# A nanobody against antibiotic biosynthesis monooxygenase

The target, an antibiotic biosynthesis monooxygenase from Gammaproteobacteria: MITRIRQGRTRPGQAGEYEPLLLEHVFPEIAARALSGWLGYELLRRERSHEVEFVTIMHFDDQAALHTFDHLDGSAEGVPPEARTLLAHFDSLSSHYRTVAVRAGGHTT

The starting binder, a 122-residue nanobody: QWQLVESGGGLVQAGGSLRLSCTASGFLLSGYAMGWYRQTAGNEREWVAAIYVSGRTSYADSVKGRFTISRDNAKNTVYLQMNSLKPEDTAVYYCAASDLFFGRLPSDYDYWGQGTPVTVSS

The two are predicted to dock like this:
């Protein structure tokens, strides 16, 4: 399993537009492609003094699934044009990790 | 062979409307992000609108509220409804398809139509 991570920080006052853009437009388009070996995403948010930080985490079965995703993403920046105007900063490259372990800390309900 | 064919262009007075159509043959446009671009003499192609595989749409600020992109997968056709036309909307309009999630630049698109000219007189 491969974990892909990318960070961005919104311009002041732009998080309210950025978050729904990801959840309602960006991630639904990725999901609609039904890519083999794409296992889903996590979107993390943290308030900072003058920015809101977002971290996108994606999981892939293997390196081949990740390469297919990166090809369809088409940009080393990994941020669609509509989202770029809302960011003060974003990672120019995503970080890729081999997932060594995952463990649930309790029972699901 | 893979083909996109635009139609519906022409001459119209300012304030008028036109509907452009773009029909694909040789492939199913439902699997692609579809876009409309326009080009005036001496300029690069300008992005106008997109409809994505999910069915969501985006528009350039210059056309928001006036133009609507839509898709009929059964007819393998994408439309651009252009209302409240202005002289500055005069251009050759191109339909294009990309397998990228969110392509915006002309170089992000693999399939292009020949274009349909639109002239808006004042």
């Amino acid at each position: 399993m491969i974990t892909r991570i990318r960070q961005g920080r919104t311009r002041p006052g732009q998080a309210g537009e950025y978050e729904p853009l990801l959840l309602e437009h960006v991630f639904p388009e990725i999901a609609a492609r039904a890519l083999s070996g794409w296992l889903g995403y996590e979107l993390l948010r943290r308030e900072r003094s003058h920015e809101v930080e977002f971290v996108t985490i994606m999981h892939f079965d293997d390196q081949a699934a990740l390469h297919t995703f990166d090809h369809l993403d088409g940009s080393a920046e990994g941020v669609p044009p509509e989202a770029r105007t809302l960011l003060a900063h974003f990672d120019s490259l995503s970080s890729h990790y081999r997932t060594v372990a995952v463990r649930a800390g309790g029972h699901t309900t | 062979q893979w083909q996109l064919v635009e139609s519906g262009g022409g001459l119209v007075q300012a304030g008028g409307s036109l509907r452009l159509s773009c029909t694909a043959s040789g492939f199913l446009l439902s699997g692609y992000a579809m876009g409309w671009y326009r080009q005036t003499a001496g300029n690069e192609r300008e992005w106008v609108a997109a409809i994505y595989v999910s069915g969501r749409t985006s528009y350039a600020d210059s056309v928001k509220g006036r133009f609507t992109i839509s898709r009929d997968n059964a007819k393998n056709t994408v439309y651009l409804q252009m209302n409240s036309l202005k002289p500055e909307d005069t251009a050759v309009y191109y339909c294009a398809a990309s397998d990228l999630f969110f392509g915006r630049l002309p170089s992000d698109y693999d399939y292009w139509g020949q274009g349909t000219p639109v002239t808006v007189s004042s």

The site is mostly helical and draws on three stretches of the target: Leu21 to Arg33, Phe69 to Ser75, and Pro80 to Glu82. The binder's CDR2 loop gathers around target Glu29. In CDR3, Phe101 sits among target Ile30, Phe69 and Leu72, Phe102 rests against target Val26 and Pro80, and Arg104 pairs with target Glu82. Numbering is sequential along each chain, without an antibody scheme.

Nothing here has been assayed; every structure and every effect on binding is a model's prediction. All mutations are in the binder, and each mutant is built on the incumbent, the best design so far.

## Around CDR2 and CDR3

Would you estimate that arginine 56 to tyrosine, with aspartate 99 to glutamate, improves, impairs or maintains binding? It likely improves binding, and this mutant becomes the incumbent.

In CDR2, Tyr56 gives up arginine's hydrogen bonds to target Glu24 and His25 but still lies against His25. In CDR3, Glu99 keeps a backbone hydrogen bond to target Arg33 and also reaches Leu72. An aromatic neighbour may suit the histidine, though neither mutation can take the credit alone.

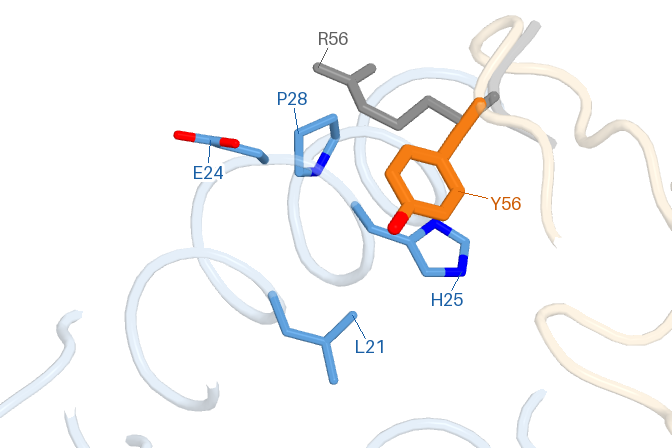
Arginine 56 to tyrosine beside target Glu24 and His25, with the old side chain gray, the new one orange and target residues blue. Here and below, any dashes link polar atoms that lie close in one sampled model; some don't hold up in repeat predictions, and the text doesn't count them.

Which way does affinity move with serine 58 to proline and phenylalanine 102 to tyrosine? Downward, the model predicts, so the incumbent stays.

Pro58 touches target Glu82 but cannot supply serine's hydrogen bond. Tyr102 gains a hydrogen bond to the backbone of target Val26 and loses contact with His25. The cost could lie in the missing serine bond or in adding a hydroxyl to largely nonpolar surroundings.

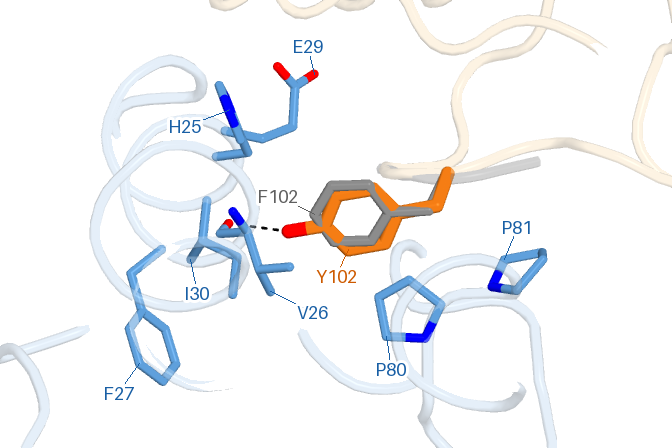
Phenylalanine 102 to tyrosine among target His25, Val26, Glu29 and Pro80.

Does aspartate 110 to glutamine sacrifice binding strength? No, predicted strength improves, and Gln110 is carried forward.

Neither residue at this CDR3 position touches the target consistently, so contacts do not explain the gain. Shedding a negative charge might help against a site with several acidic residues.

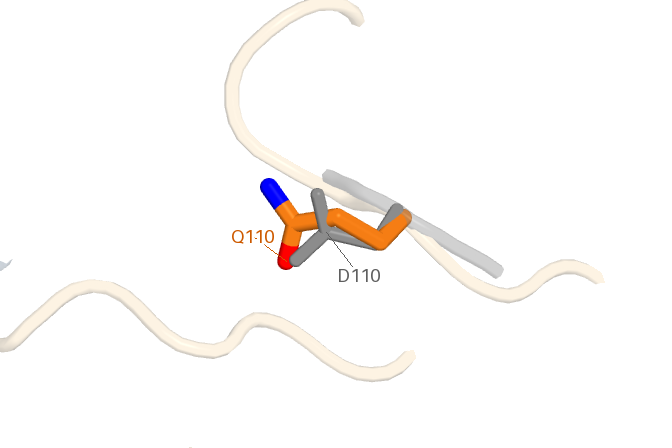
Aspartate 110 to glutamine, with no target residue close enough to draw.

## Around target Glu29 and Glu82

Should serine 54 to tyrosine, with tyrosine 56 to lysine, improve, impair or maintain binding? It likely impairs binding severely, and both mutations are dropped.

The model cannot place this mutant on the target with confidence, so its contacts are unknown. In the incumbent, Ser54 fits against target Pro28 and hydrogen-bonds to Glu29, while Tyr56 covers target His25. A bulky ring may not fit where the serine sits, but the lysine could also contribute.

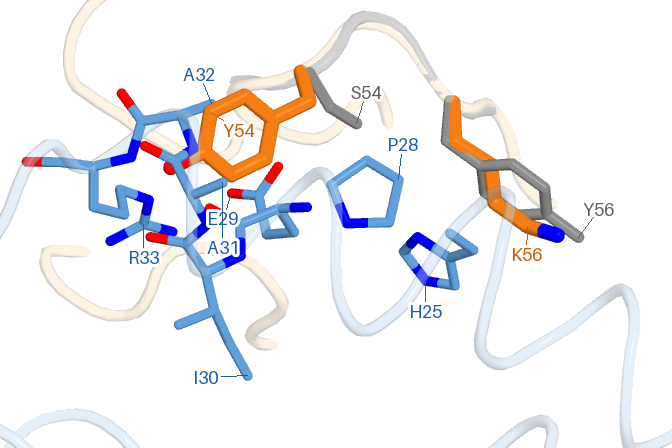
Serine 54 to tyrosine and tyrosine 56 to lysine, laid onto the earlier pose beside target His25, Pro28 and Glu29.

In which direction does affinity move with tyrosine 52 to phenylalanine? Predicted affinity falls steeply, and Tyr52 stays.

The ring still meets target Glu29 but no longer reaches His25. Only a hydroxyl has gone, which suggests that it helps seat this CDR2 residue among polar neighbours. The lost contact alone hardly explains so large a drop.

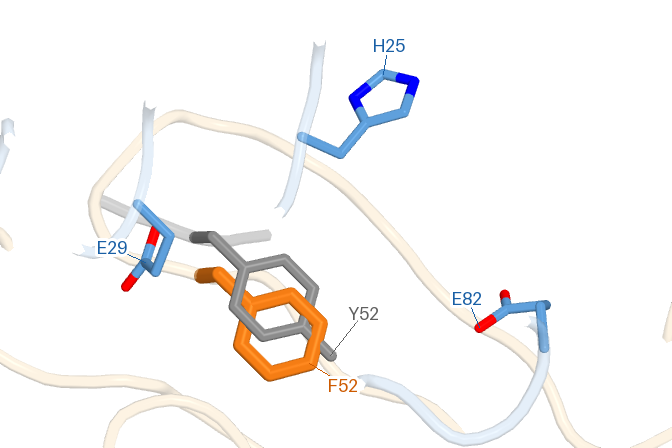
Tyrosine 52 to phenylalanine near target His25, Glu29 and Glu82.

Does arginine 104 to methionine sacrifice binding strength? Yes, modelled strength is lost, and the arginine is retained.

Methionine preserves the contact with target Pro81 but cannot form the salt bridge to Glu82. Packing shifts elsewhere too, but the simplest reading is that this CDR3 position needs charge as well as length.

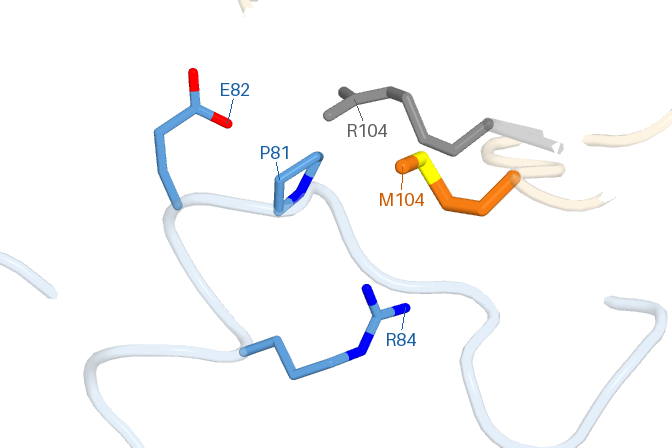
Arginine 104 to methionine beside target Pro81 and Glu82.

Is serine 54 to glycine likely to improve, impair or maintain binding? It likely impairs binding, so the incumbent stands.

Glycine keeps the backbone hydrogen bond to target Glu29 but loses the side-chain bond and the contact with Pro28. The backbones of binder Gly55 and Tyr56 make new bonds to Glu29, apparently without making up for the serine. Extra loop flexibility may add to the cost.

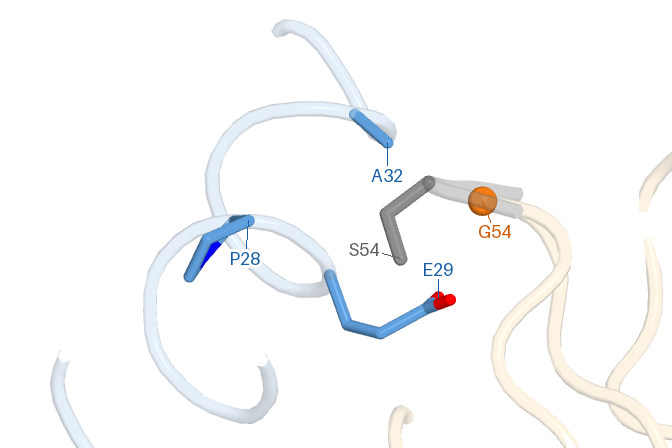
Serine 54 to glycine near target Pro28, Glu29 and Ala32.

Where does affinity go with valine 53 to tyrosine and phenylalanine 102 to valine? Far downward in the prediction, and neither is kept.

No reliable arrangement of the complex emerges. In the incumbent, Val53 nestles against target Glu29, Ala32 and Arg33, and Phe102 spans from target His25 to Pro80. Crowding the first spot and hollowing out the second are both plausible causes.

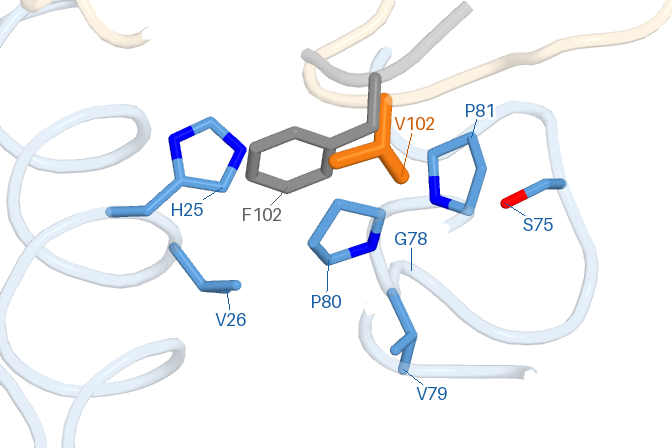
Phenylalanine 102 to valine with target His25, Val26 and Pro80.

Is binding strength sacrificed by tyrosine 56 to threonine with phenylalanine 102 to leucine? Yes, computed strength drops greatly, and the incumbent holds.

Thr56 still touches target His25. Leu102 keeps target Val26, Glu29 and Pro80 but falls short of His25. Both mutations take an aromatic ring away from that histidine, so the smaller side chains may cover too little surface even where contacts survive.

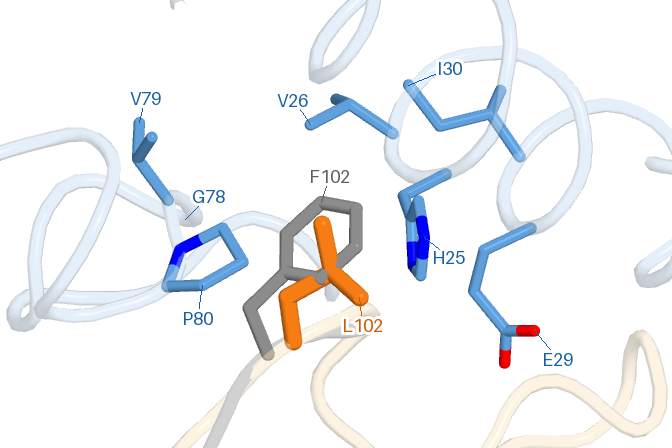
Phenylalanine 102 to leucine among target His25, Val26, Glu29 and Pro80.

## Between target Arg33 and Leu72

Would you expect glutamate 99 to glutamine to improve, impair or maintain binding? It likely maintains binding, and Glu99 remains.

Both residues hold target Arg33 through their backbone. An acid near an arginine invites the assumption of a salt bridge, but none appears, and the charge seems dispensable.

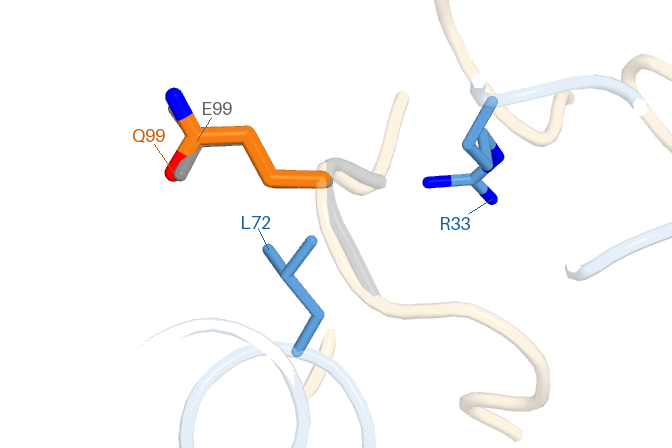
Glutamate 99 to glutamine beside target Arg33 and Leu72.

Which way does phenylalanine 101 to tryptophan move affinity? Downward, by the model's estimate, so the mutant is set aside.

Tryptophan keeps most of the surrounding pocket's contacts and adds a hydrogen bond to the backbone of target Phe69. However, it loses target Leu35, and binder Leu100 leaves target Gly74. The larger ring may force the loop to sit less comfortably.

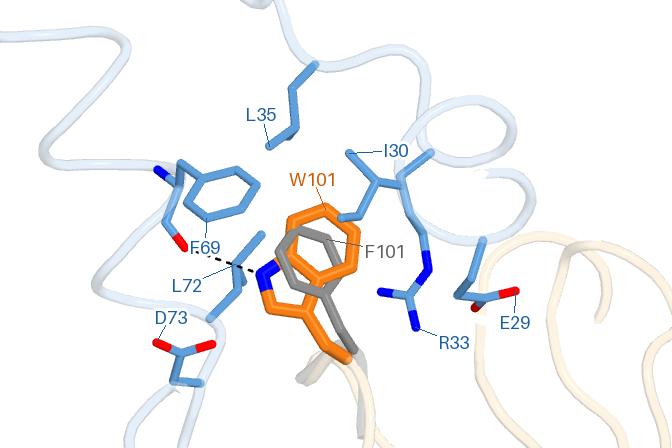
Phenylalanine 101 to tryptophan among target Ile30, Leu35, Phe69 and Leu72.

Does phenylalanine 101 to leucine sacrifice binding strength? No, strength is predicted to improve, and this mutant is the new incumbent.

Leu101 trades target Leu35 for Glu29, keeping Ile30, Arg33, Phe69, Leu72 and Asp73, along with the backbone bond to Leu72. Elsewhere, binder Tyr52 now reaches target Glu82, binder Tyr56 reaches target Leu21, and binder Phe102 reaches target Ile30. A smaller hydrophobic residue may let both loops settle more closely.

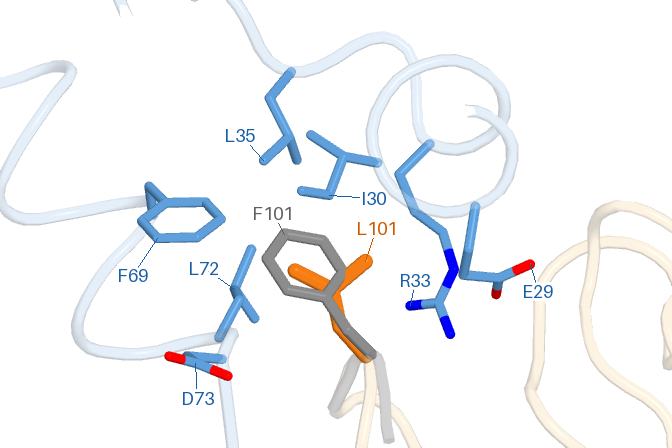
Phenylalanine 101 to leucine among target Glu29, Ile30, Phe69 and Leu72.

## From the target's His25 helix to Gly74

Should tyrosine 52 to tryptophan, with valine 53 to threonine, improve, impair or maintain binding? It likely impairs binding greatly, and neither is adopted.

Trp52 adds target Val26 and Pro80 but loses the hydrogen bond that Tyr52 now makes to target Glu82. Thr53 gains a hydrogen bond to target Glu29 while giving up valine's packing against Glu29, Ala32 and Arg33. The new contacts appear to be poor substitutes, though either mutation could dominate.

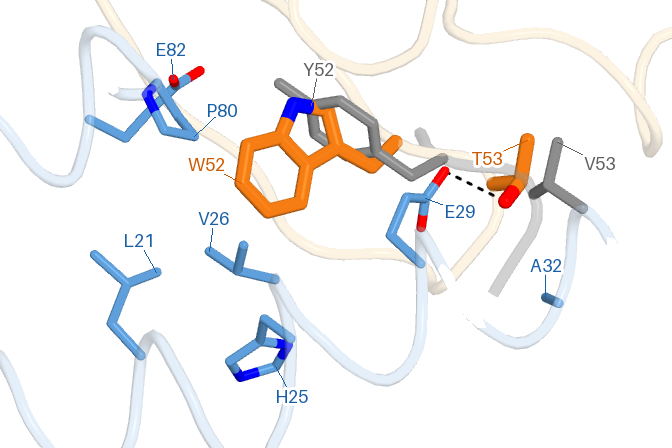
Tyrosine 52 to tryptophan and valine 53 to threonine near target Glu29, Ala32 and Glu82.

In which direction does affinity move with leucine 101 to phenylalanine and phenylalanine 102 to tyrosine? Computed affinity moves downward, leaving the incumbent in place.

Phe101 regains target Leu35. Tyr102 again bonds to the backbone of target Val26, but loses Ile30, Ser75 and a backbone bond to Asp73. Undoing the favourable leucine could account for the decline, so the tyrosine's share is unclear.

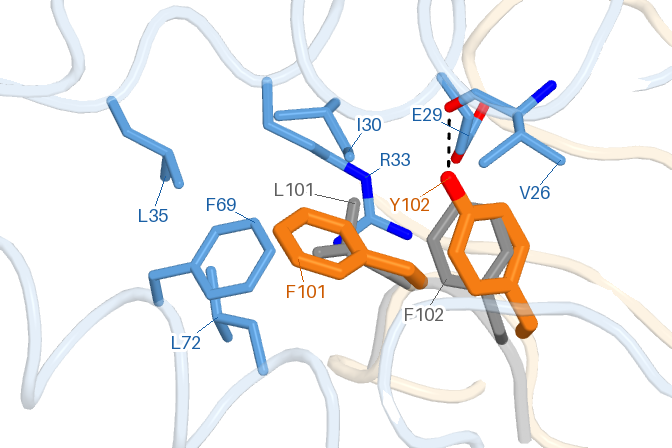
Leucine 101 to phenylalanine and phenylalanine 102 to tyrosine with target Val26, Ile30 and Leu35.

Does tyrosine 56 to arginine, with leucine 101 to phenylalanine, cost binding strength? Yes, a large loss is predicted, and both reversions are discarded.

Arg56 touches target Glu24 and His25 but leaves Leu21, while Phe101 exchanges target Glu29 for Leu35. Binder Tyr52 also lets go of target Glu82. Position 101 alone makes a more moderate difference, which suggests that Tyr56 matters in its own right.

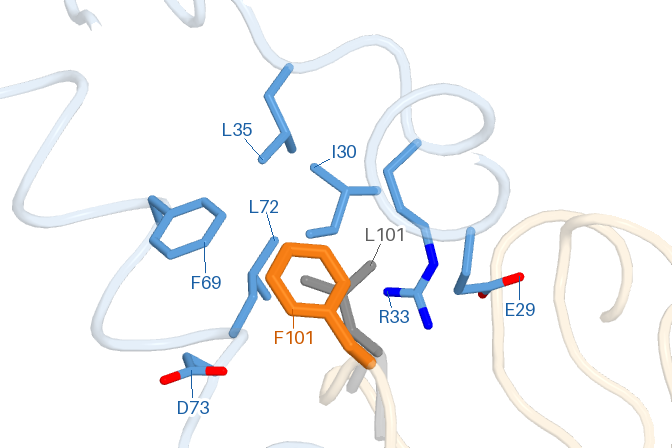
Leucine 101 to phenylalanine among target Glu29, Leu35, Phe69 and Leu72.

Would tyrosine 56 to serine, with leucine 101 to tryptophan, improve, impair or maintain binding? It likely impairs binding sharply, so the incumbent continues.

Ser56 only grazes target His25 and misses Leu21. Trp101 adds a hydrogen bond to target Asp73, but binder Tyr52 again loses target Glu82. The result is consistent with too little side chain at 56 and too much at 101.

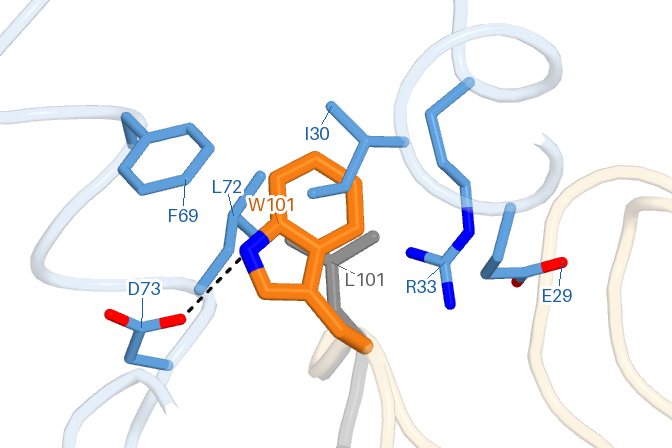
Leucine 101 to tryptophan beside target Ile30, Phe69, Leu72 and Asp73.

Where does affinity go with leucine 100 to isoleucine and phenylalanine 102 to leucine? A long way down, according to the model, and the mutant is dropped.

Ile100 keeps the same target partners, Arg33, Leu72 and Gly74. Leu102 loses target His25, Ile30 and Ser75, plus the backbone bond to Asp73. The contacts point toward the missing ring, although isoleucine could carry a cost of its own.

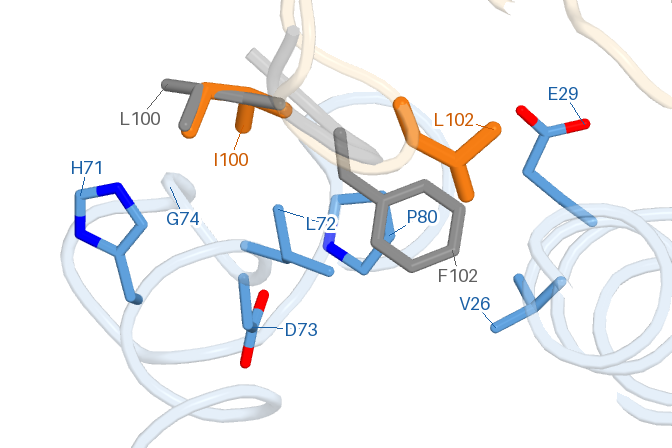
Leucine 100 to isoleucine and phenylalanine 102 to leucine near target Val26, Leu72, Gly74 and Pro80.

Does leucine 100 to valine sacrifice binding strength? Yes, expected strength falls, and Leu100 stays.

The shorter valine retains target Gly74 and the backbone bond to Arg33 but cannot reach Leu72. Binder Leu101 and Phe102 also lose their holds on target Asp73, suggesting that Leu100 helps position its CDR3 neighbours.

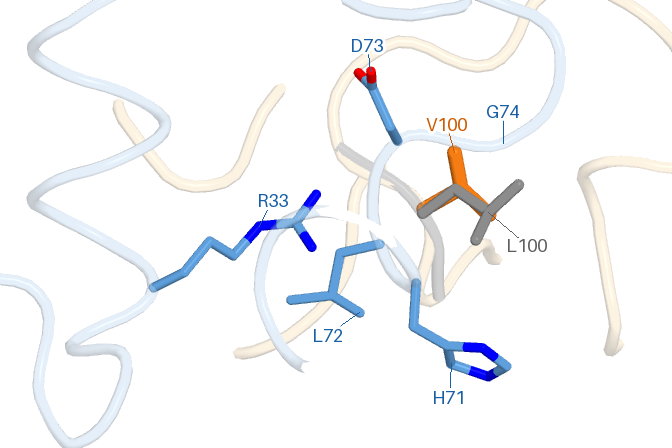
Leucine 100 to valine beside target Arg33, Leu72, Asp73 and Gly74.

Is tyrosine 56 to tryptophan likely to improve, impair or maintain binding? It likely impairs binding, and the tyrosine is kept.

Trp56 retains target Leu21 and His25 and adds Val26 and Glu82. Meanwhile, binder Tyr52 loses its packing against target His25 and Glu82, and binder Ser54 leaves target Pro28. The larger ring seems to gain its contacts at its neighbours' expense.

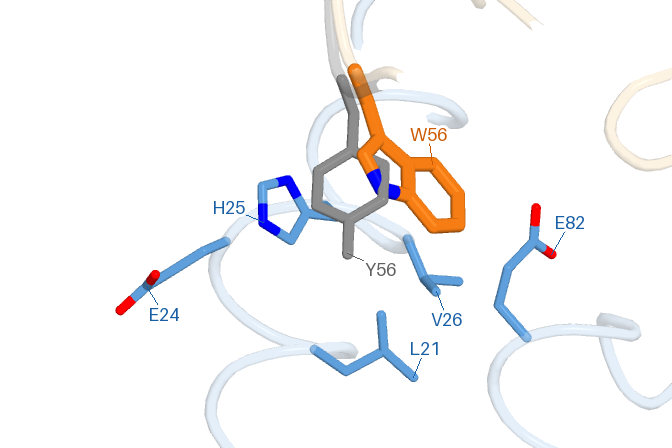
Tyrosine 56 to tryptophan among target Leu21, His25, Val26 and Glu82.

## The whole interface

The best design combines arginine 56 to tyrosine, aspartate 99 to glutamate, phenylalanine 101 to leucine and aspartate 110 to glutamine. It is predicted to bind far better than the starting nanobody, and its interface is modelled with confidence.

Its sequence: QWQLVESGGGLVQAGGSLRLSCTASGFLLSGYAMGWYRQTAGNEREWVAAIYVSGYTSYADSVKGRFTISRDNAKNTVYLQMNSLKPEDTAVYYCAASELLFGRLPSDYQYWGQGTPVTVSS

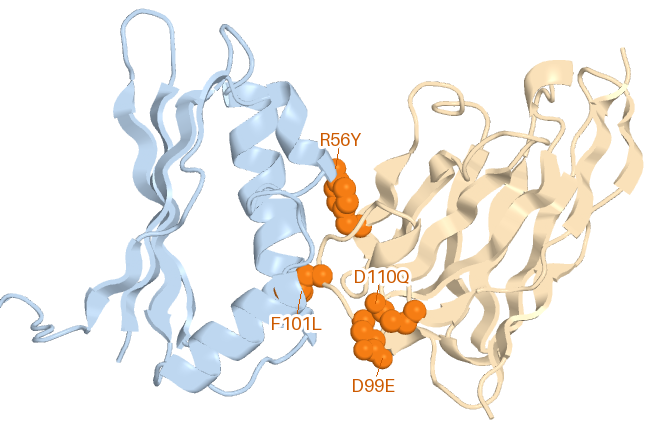
The whole final complex, with the target pale blue, the binder pale orange and the side chains that differ from the start as orange spheres.

In the binder's CDR2, the predictions favour Tyr52, hydroxyl included, between target His25, Glu29 and Glu82, and a small hydrogen-bonding serine at 54 facing target Glu29. Tyrosine at 56 suits target Leu21 and His25. Val53 and Ser58 look worth keeping, though each is mutated only alongside another residue.

In CDR3, they favour leucine at 100 to reach target Leu72, a medium-sized hydrophobic leucine at 101, and a positive Arg104 opposite target Glu82. Phenylalanine appears preferred at 102, since every mutant replacing it fares worse, although each carries a second mutation. Position 99 works through its backbone and accepts glutamate or glutamine, while 110 prefers glutamine to aspartate for reasons the contacts do not show.

The predictions argue against tryptophan at 56 or 101, shrinking the rings around target His25, and removing the polar partners of target Glu29 and Glu82. They favour side chains that fit without disturbing their neighbours over those that merely add a contact.